# A minibinder on a lipoprotein-sorting protein

The binder covered a broad surface of strands, loops and a helical stretch, where aromatic side chains lay among charged ones. That surface belonged to an outer membrane lipoprotein-sorting protein from Cyclobacteriaceae.

Target sequence: MKLSAFFSILLLMISSCASDKFSMELTGQELIEKSIDYHDPNGNWNSLKATFVLEDSLPAPRSSRSYSFSLDNSQSIMSYKIDGTSYVVHHDSLQVQMGDITLDRALRSRNYYTFLWGLPMKLQDSGTTIETLATMEELDGKDYHVVRVPYEKDVWYFYLEPETYRMAAYKFYQDEPNQKGEIIYLKGMAEFEGMKIPANRSWYRTEKPEFLGTDKLIRVEPLRN

The starting binder had 63 residues: MDLDDFDSDELYYLQRQLFDYLMQFPNKEEVEEALGPEEFEELKEIYDKLFKKMGGFGLFYIF

A model of the two together, with the target as the first chain:
Amino acid sequence: MKLSAFFSILLLMISSCASDKFSMELTGQELIEKSIDYHDPNGNWNSLKATFVLEDSLPAPRSSRSYSFSLDNSQSIMSYKIDGTSYVVHHDSLQVQMGDITLDRALRSRNYYTFLWGLPMKLQDSGTTIETLATMEELDGKDYHVVRVPYEKDVWYFYLEPETYRMAAYKFYQDEPNQKGEIIYLKGMAEFEGMKIPANRSWYRTEKPEFLGTDKLIRVEPLRN
Amino acid sequence: MDLDDFDSDELYYLQRQLFDYLMQFPNKEEVEEALGPEEFEELKEIYDKLFKKMGGFGLFYIF
Repeated sequence: MKLSAFFSILLLMISSCASDKFSMELTGQELIEKSIDYHDPNGNWNSLKATFVLEDSLPAPRSSRSYSFSLDNSQSIMSYKIDGTSYVVHHDSLQVQMGDITLDRALRSRNYYTFLWGLPMKLQDSGTTIETLATMEELDGKDYHVVRVPYEKDVWYFYLEPETYRMAAYKFYQDEPNQKGEIIYLKGMAEFEGMKIPANRSWYRTEKPEFLGTDKLIRVEPLRN
Repeated sequence: MDLDDFDSDELYYLQRQLFDYLMQFPNKEEVEEALGPEEFEELKEIYDKLFKKMGGFGLFYIF
């Protein structure tokens, strides 16, 4: 092997490895902040007053459902309505308007909807641990920044577009060592008061590619209560 | 049933089996019709305990 040819091959190998590592110049916290700037550039989440109108699309034989929830984040109020059930949660208090629901289920519903539909802004909540070292990972032939966010019961991974920092997917593991959990692909976009809200959210298992359903945001409208 | 006696792998497996069972029905009303009201309430209690202990957002909308 000629000396000049050896240096050329070595340079190509070094450049390739260095290129992959150099793409990781931002911390997980900085990446999440940029994603928040993309999704909520006006900082409107903490004072949001809106109704989210939703429809799910589930694998047969499950029937699709139409439902809605409303948020008044300045007062920590969430209301929920599906079929003959409606209720309001204010902080940790429950008011059932129609049907039956326990306090425990109502609080879990409030936490579920405020968290998922408040991402990535909810990652700024007190007590959230955002791992400093971010990685790059390929999904469907495209590279993403990946930020690990461990919670007490599960570990979340957020997939951010390299140039816009748009949230394209999130994944959580209930059993991280065995990679057991769910991945959610985010497509479409609704806009409300400058917020950019991914509208179609398709759920799959991580350990086995099994489709679990799609939540569709039909519209967001100003709160009227 | 006392879920504190199960490890995380057993709880995950149980949560998956319960989810797969529930997904065979068009809605919760069909589940109640199949089980009867007493067994349906027992199933809801087990589901609630599993969710509280393990988390998991994909199972929330079943009930």

All structures and outcomes here were computed predictions, and none was checked by experiment. Each variant was built on the current lead, the best design up to that point, and compared with it.

## The third and fourth helices

The first swap was lysine 52 to aspartate, in the binder's third helix, where the lysine made a backbone hydrogen bond with the target's Lys153. Against the starting design, the variant won on predicted affinity and became the current lead. The aspartate kept that bond, packed against the target's Arg108 and formed a salt bridge with it. A negative charge probably suited these basic neighbors better than a positive one.

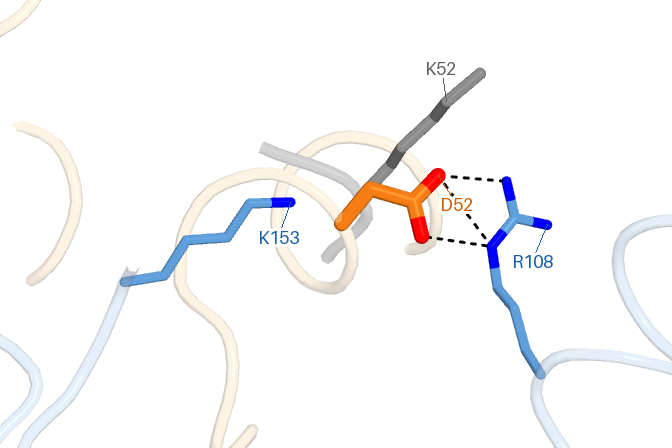
Lysine 52 to aspartate, with the old side chain in gray, the new one in orange and the target's Arg108 and Lys153 in blue. Throughout, dashed lines are the polar contacts of just the one model drawn; the discussion ignores those that don't recur across predictions.

Glycine 58 to lysine altered a fourth-helix position that only grazed the target's Tyr112, Phe172, Gln174, Glu182 and Trp203. One would have expected this variant to bind more weakly than the current lead. The lysine formed salt bridges with the target's Asp56 and Asp215 and hydrogen-bonded to Tyr67, but the binder's Pro26 lost its bonds to the target's Ser63. Accommodating a long side chain may have cost more than the new bridges repaid.

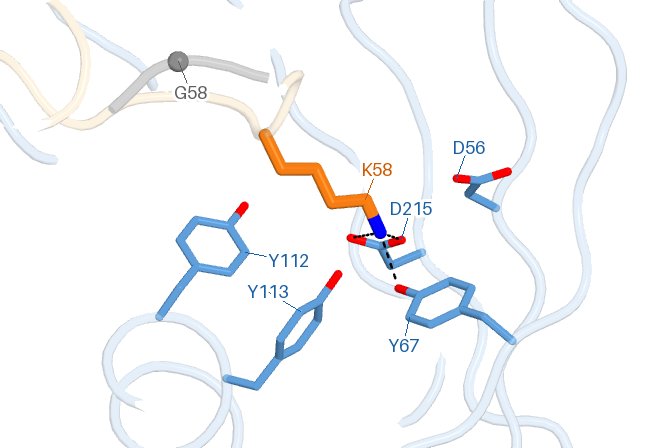
Glycine 58 to lysine near the target's Asp56, Tyr67, Tyr112 and Asp215, with the old binder laid onto the new pose.

Aspartate 52 to histidine replaced the residue paired with the target's Arg108. In the model, this appeared to impair binding. Histidine retained the backbone bond with the target's Lys153 but neither packed on Arg108 nor bridged to it, supporting the idea that the negative charge mattered.

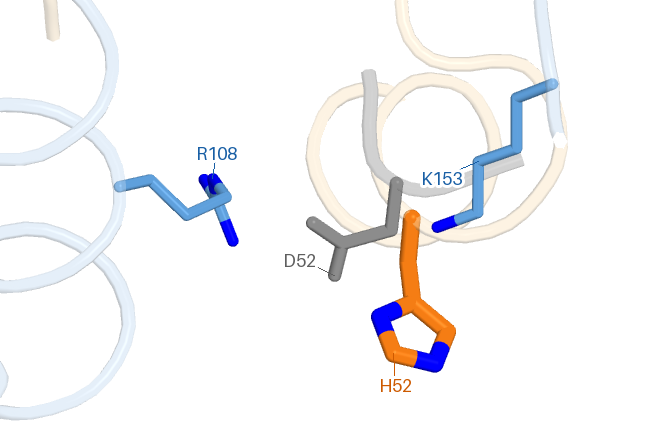
Aspartate 52 to histidine beside the target's Arg108 and Lys153.

## The first helix and the binder's tail

Tyrosine 12 to methionine changed a first-helix residue that rested on the target's Lys180. Predicted binding stayed about the same, and the swap was not kept. Methionine lay against both Lys180 and Gln174 of the target, so a flexible nonpolar chain could apparently stand in for the ring.

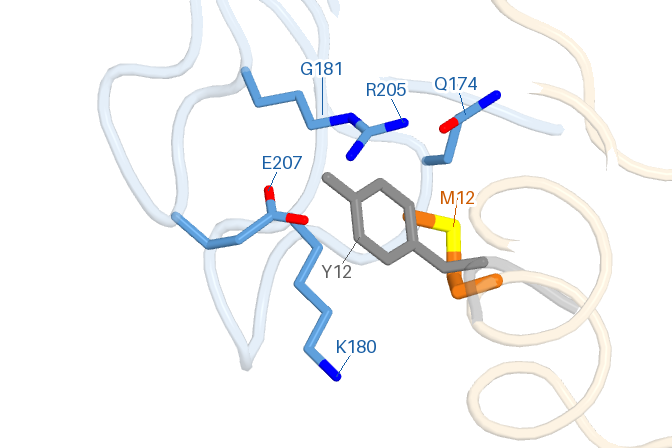
Tyrosine 12 to methionine among the target's Gln174, Lys180 and Glu207.

Phenylalanine 60 to proline removed a fourth-helix ring that lay across the target's Asp56, Leu58, Trp203 and residues 213 to 215. The swap roughly spared predicted affinity, leaving the current lead in place. Proline packed only on the target's Tyr112, while the binder's Gly58 and Leu59 picked up contacts, which may have compensated.

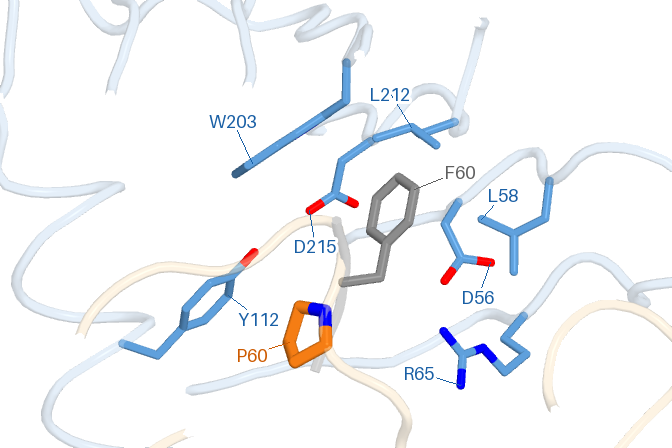
Phenylalanine 60 to proline near the target's Leu58, Tyr112, Trp203 and Asp215.

Leucine 22 to tyrosine enlarged a first-helix residue that brushed the target's Arg62. Versus the current lead, the variant was predicted to bind about equally well, and it was set aside. The ring did pack on Arg62, but an added contact evidently did not guarantee a gain.

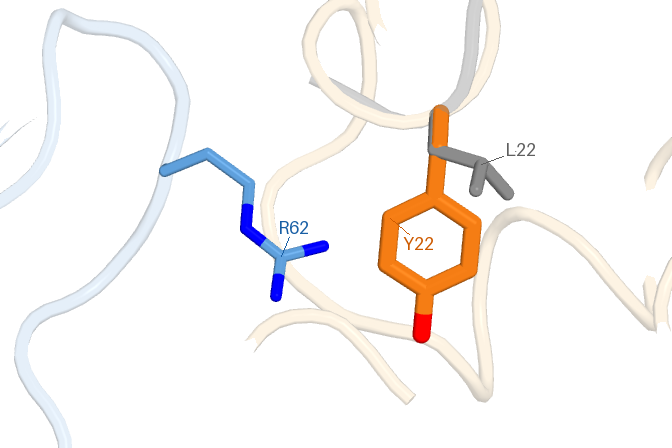
Leucine 22 to tyrosine beside the target's Arg62.

Phenylalanine 63 to histidine changed the binder's last residue, which leaned on the target's Arg105. The variant lost heavily to the current lead on predicted affinity. It could not be placed on the target with any confidence, so there were no reliable contacts to explain the loss. The more polar ring may have been a poor substitute for hydrophobic packing.

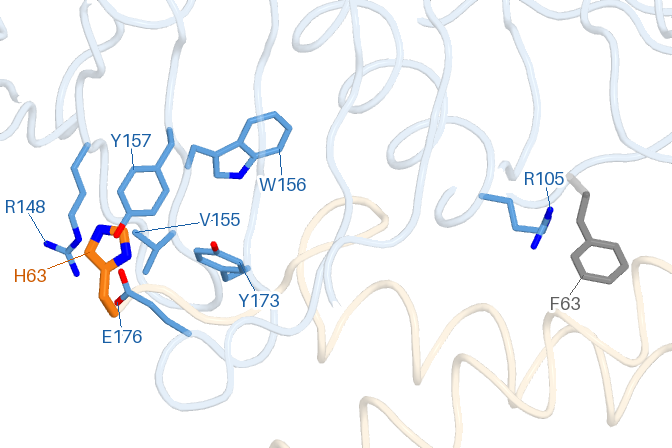
Phenylalanine 63 to histidine, laid onto the earlier design's pose, with target residues including Arg105, Trp156 and Tyr173.

Tyrosine 61 to lysine replaced a fourth-helix ring that packed on the target's Tyr112. This variant was expected to bind more tightly, and it became the current lead. The lysine packed on the target's Leu58 and Tyr112, hydrogen-bonded to Tyr67 and Tyr113, and formed salt bridges with Asp56 and Asp215, despite the like charge of Arg65 nearby. Lysine at binder position 58 had reached the same aspartates, so position 61 probably offered a less disruptive route to them.

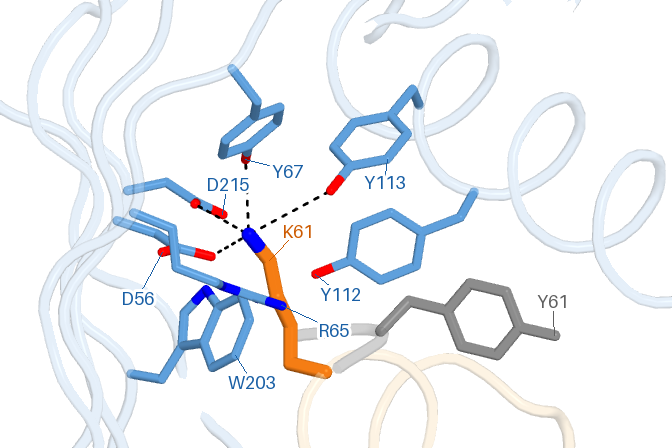
Tyrosine 61 to lysine among the target's Asp56, Arg65, Tyr67, Tyr112, Tyr113 and Asp215.

## The first helix against the target's loops

Methionine 23 to tyrosine altered a residue packed against the target's Pro59 and Arg62. The modeled swap appeared to impair binding severely. Tyrosine stayed on Pro59 and hydrogen-bonded to the backbone of the target's Leu212, but no longer packed on Arg62. A rigid ring probably fitted this spot less well than a flexible chain.

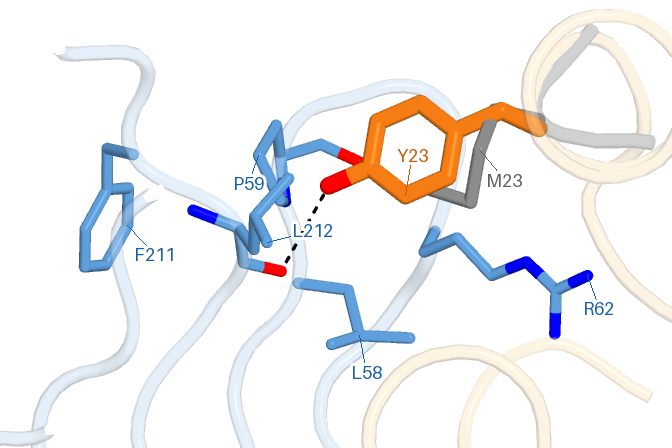
Methionine 23 to tyrosine near the target's Pro59, Arg62 and Leu212.

Arginine 16 to alanine trimmed a side chain that packed on the target's Arg205 and formed salt bridges with Glu207 and Glu210. Predicted binding deteriorated sharply. Alanine hardly reached Arg205, the bridges vanished, and the binder's Tyr12 came off the target's Glu207. The arginine had apparently supplied both useful charge and bulk.

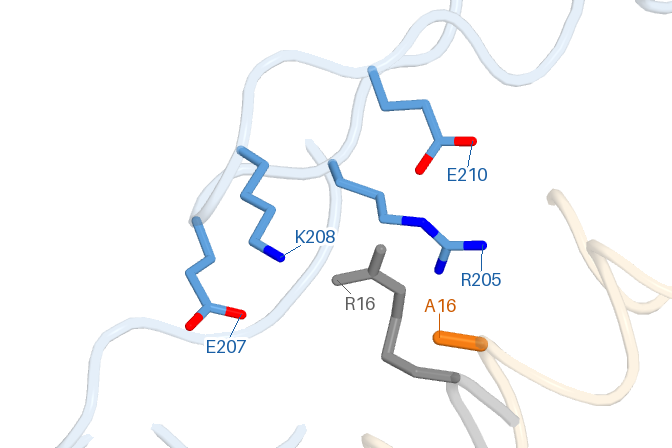
Arginine 16 to alanine facing the target's Arg205, Glu207 and Glu210.

Methionine 23 to glutamate put a charge where the binder had rested on the target's Pro59 and Arg62. The swap greatly compromised predicted affinity. Glutamate packed on neither and sat near the target's Glu210, a like charge, while the binder's Phe19 lost its hold on the target's Leu212. Repulsion may have added to the loss of packing, which had also accompanied tyrosine at Arg62.

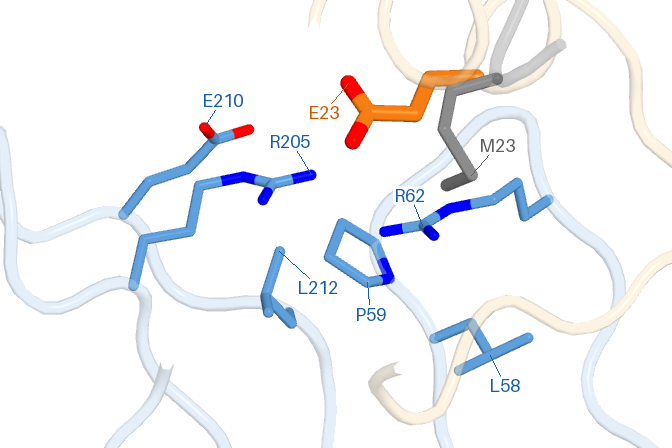
Methionine 23 to glutamate near the target's Pro59, Arg62, Glu210 and Leu212.

Arginine 16 to lysine preserved the positive charge that had paired with the target's Glu207 and Glu210. Versus the current lead, the variant was predicted to bind worse, though the drop was smaller than with alanine. Lysine still packed on the target's Arg205 but bridged to neither glutamate. Arginine's longer reach and broad guanidinium group probably made those pairings possible.

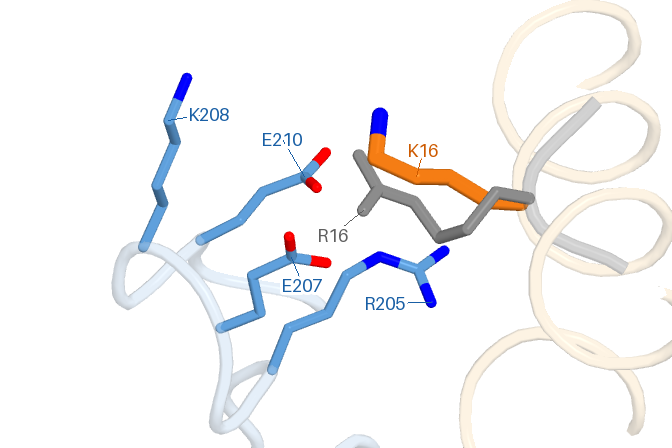
Arginine 16 to lysine facing the target's Arg205, Glu207 and Glu210.

Glutamine 24 to methionine changed a residue in only glancing contact with the target's Pro61. The variant lost to the current lead by a wide margin on predicted affinity. Methionine touched Pro61 just as lightly, so local contacts did not explain the result. Farther away, the binder's Phe57 and Lys61 stopped packing on the target's Phe172 and Leu58, respectively.

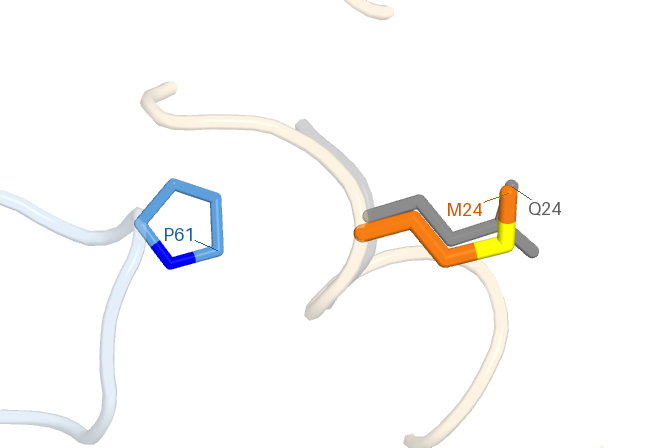
Glutamine 24 to methionine beside the target's Pro61.

## Around the target's Arg105 and Arg108

Lysine 44 to arginine and methionine 54 to isoleucine came together in the third helix. The lysine had no consistent target contact, and the methionine lay on the target's Gln174. One would have expected this variant to bind more tightly, and it became the current lead. The arginine packed on the target's Arg105 despite their like charges, while the isoleucine kept the Gln174 packing and added a backbone hydrogen bond to it. Either could have helped, since neither was tried alone.

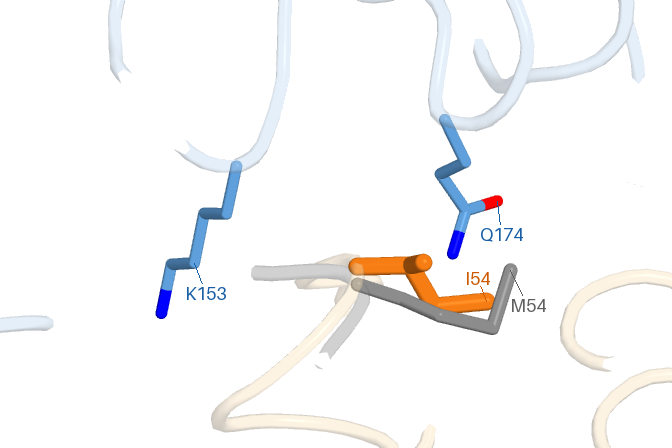
Methionine 54 to isoleucine near the target's Lys153 and Gln174.

Aspartate 48 to tryptophan replaced a residue that packed on the target's Arg105 and Arg108 and formed salt bridges with both. In the model, the swap appeared to weaken binding. Tryptophan still lay against both arginines but could not offset their charge, the likely reason for the loss.

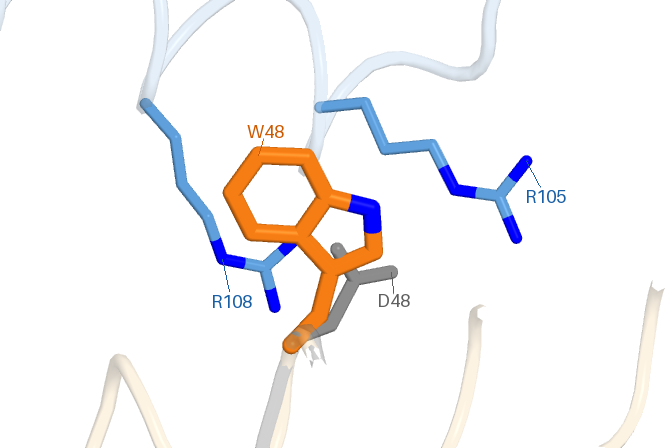
Aspartate 48 to tryptophan against the target's Arg105 and Arg108.

Glutamate 45 to methionine was paired with lysine 53 to glycine. The old residues had just skimmed the target's Arg105 and Lys153, respectively. Predicted binding deteriorated. Methionine found no lasting contact, and glycine only grazed the target's Arg108, Lys153 and Asp154. The binder's Glu41 also lost a salt bridge to the target's Arg105. Less negative charge or a helix loosened by glycine could have been responsible, but the two swaps were not separated.

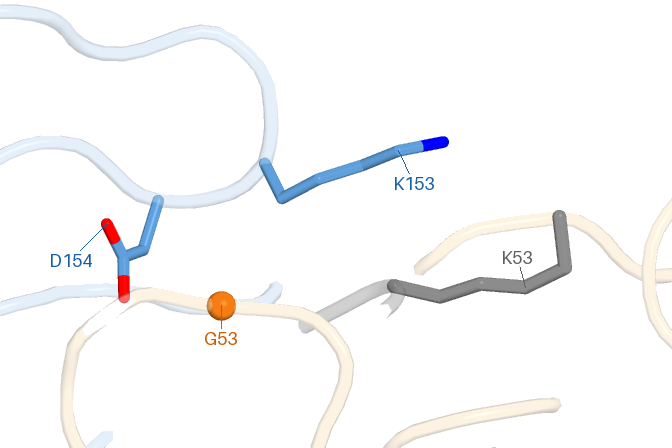
Lysine 53 to glycine near the target's Lys153 and Asp154, with the old binder laid onto the new pose.

Phenylalanine 60 to isoleucine replaced a ring that by then packed on the target's Arg108, Ser109 and Tyr112, from a residue with a backbone bond to Arg65. The swap compromised predicted affinity. Isoleucine packed on the target's Ser109, Tyr112 and Tyr113, but the Arg108 contact and the Arg65 bond were gone. Proline had been tolerated in an earlier lead where the ring sat elsewhere, so the ring's value probably depended on its setting.

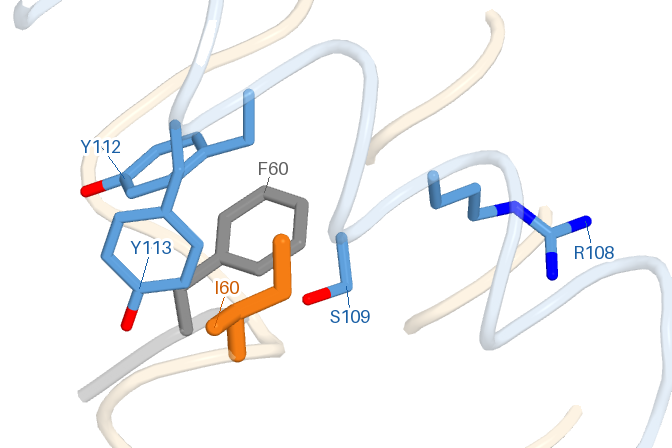
Phenylalanine 60 to isoleucine among the target's Arg108, Ser109, Tyr112 and Tyr113.

## The whole interface

The best design carried lysine 44 to arginine, lysine 52 to aspartate, methionine 54 to isoleucine and tyrosine 61 to lysine. It was predicted to bind far better than the start, with a confidently modeled interface.

Final sequence: MDLDDFDSDELYYLQRQLFDYLMQFPNKEEVEEALGPEEFEELREIYDKLFDKIGGFGLFKIF

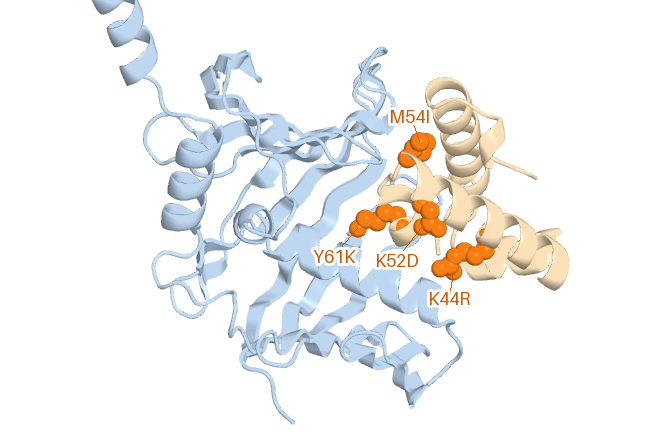
The final complex, with the target in pale blue, the binder in pale orange and side chains that differ from the start as orange spheres.

The predictions favored charges placed where they could pair: aspartates at binder positions 48 and 52 facing the target's Arg105 and Arg108, lysine at 61 reaching Asp56 and Asp215, and arginine at 16 beside Glu207. They favored flexible methionine at 23 against the target's Pro59 and Arg62, phenylalanine at 60 in the final setting, and arginine 44 and isoleucine 54 as a pair. The binder's Phe57 nestled among the target's Tyr112, Trp156, Phe172 and Trp203, and its Phe19 lay on Trp203 and Leu212, though neither was tested by a swap.

Binder positions 12 and 22 tolerated the alternatives tried. The predictions argued against lysine in place of Gly58, a ring or an acid at 23, a shorter side chain at 16, and loss of the acids at 48 and 52. They also favored keeping the binder's Gln24 and Phe63, whose importance the contacts did not reveal.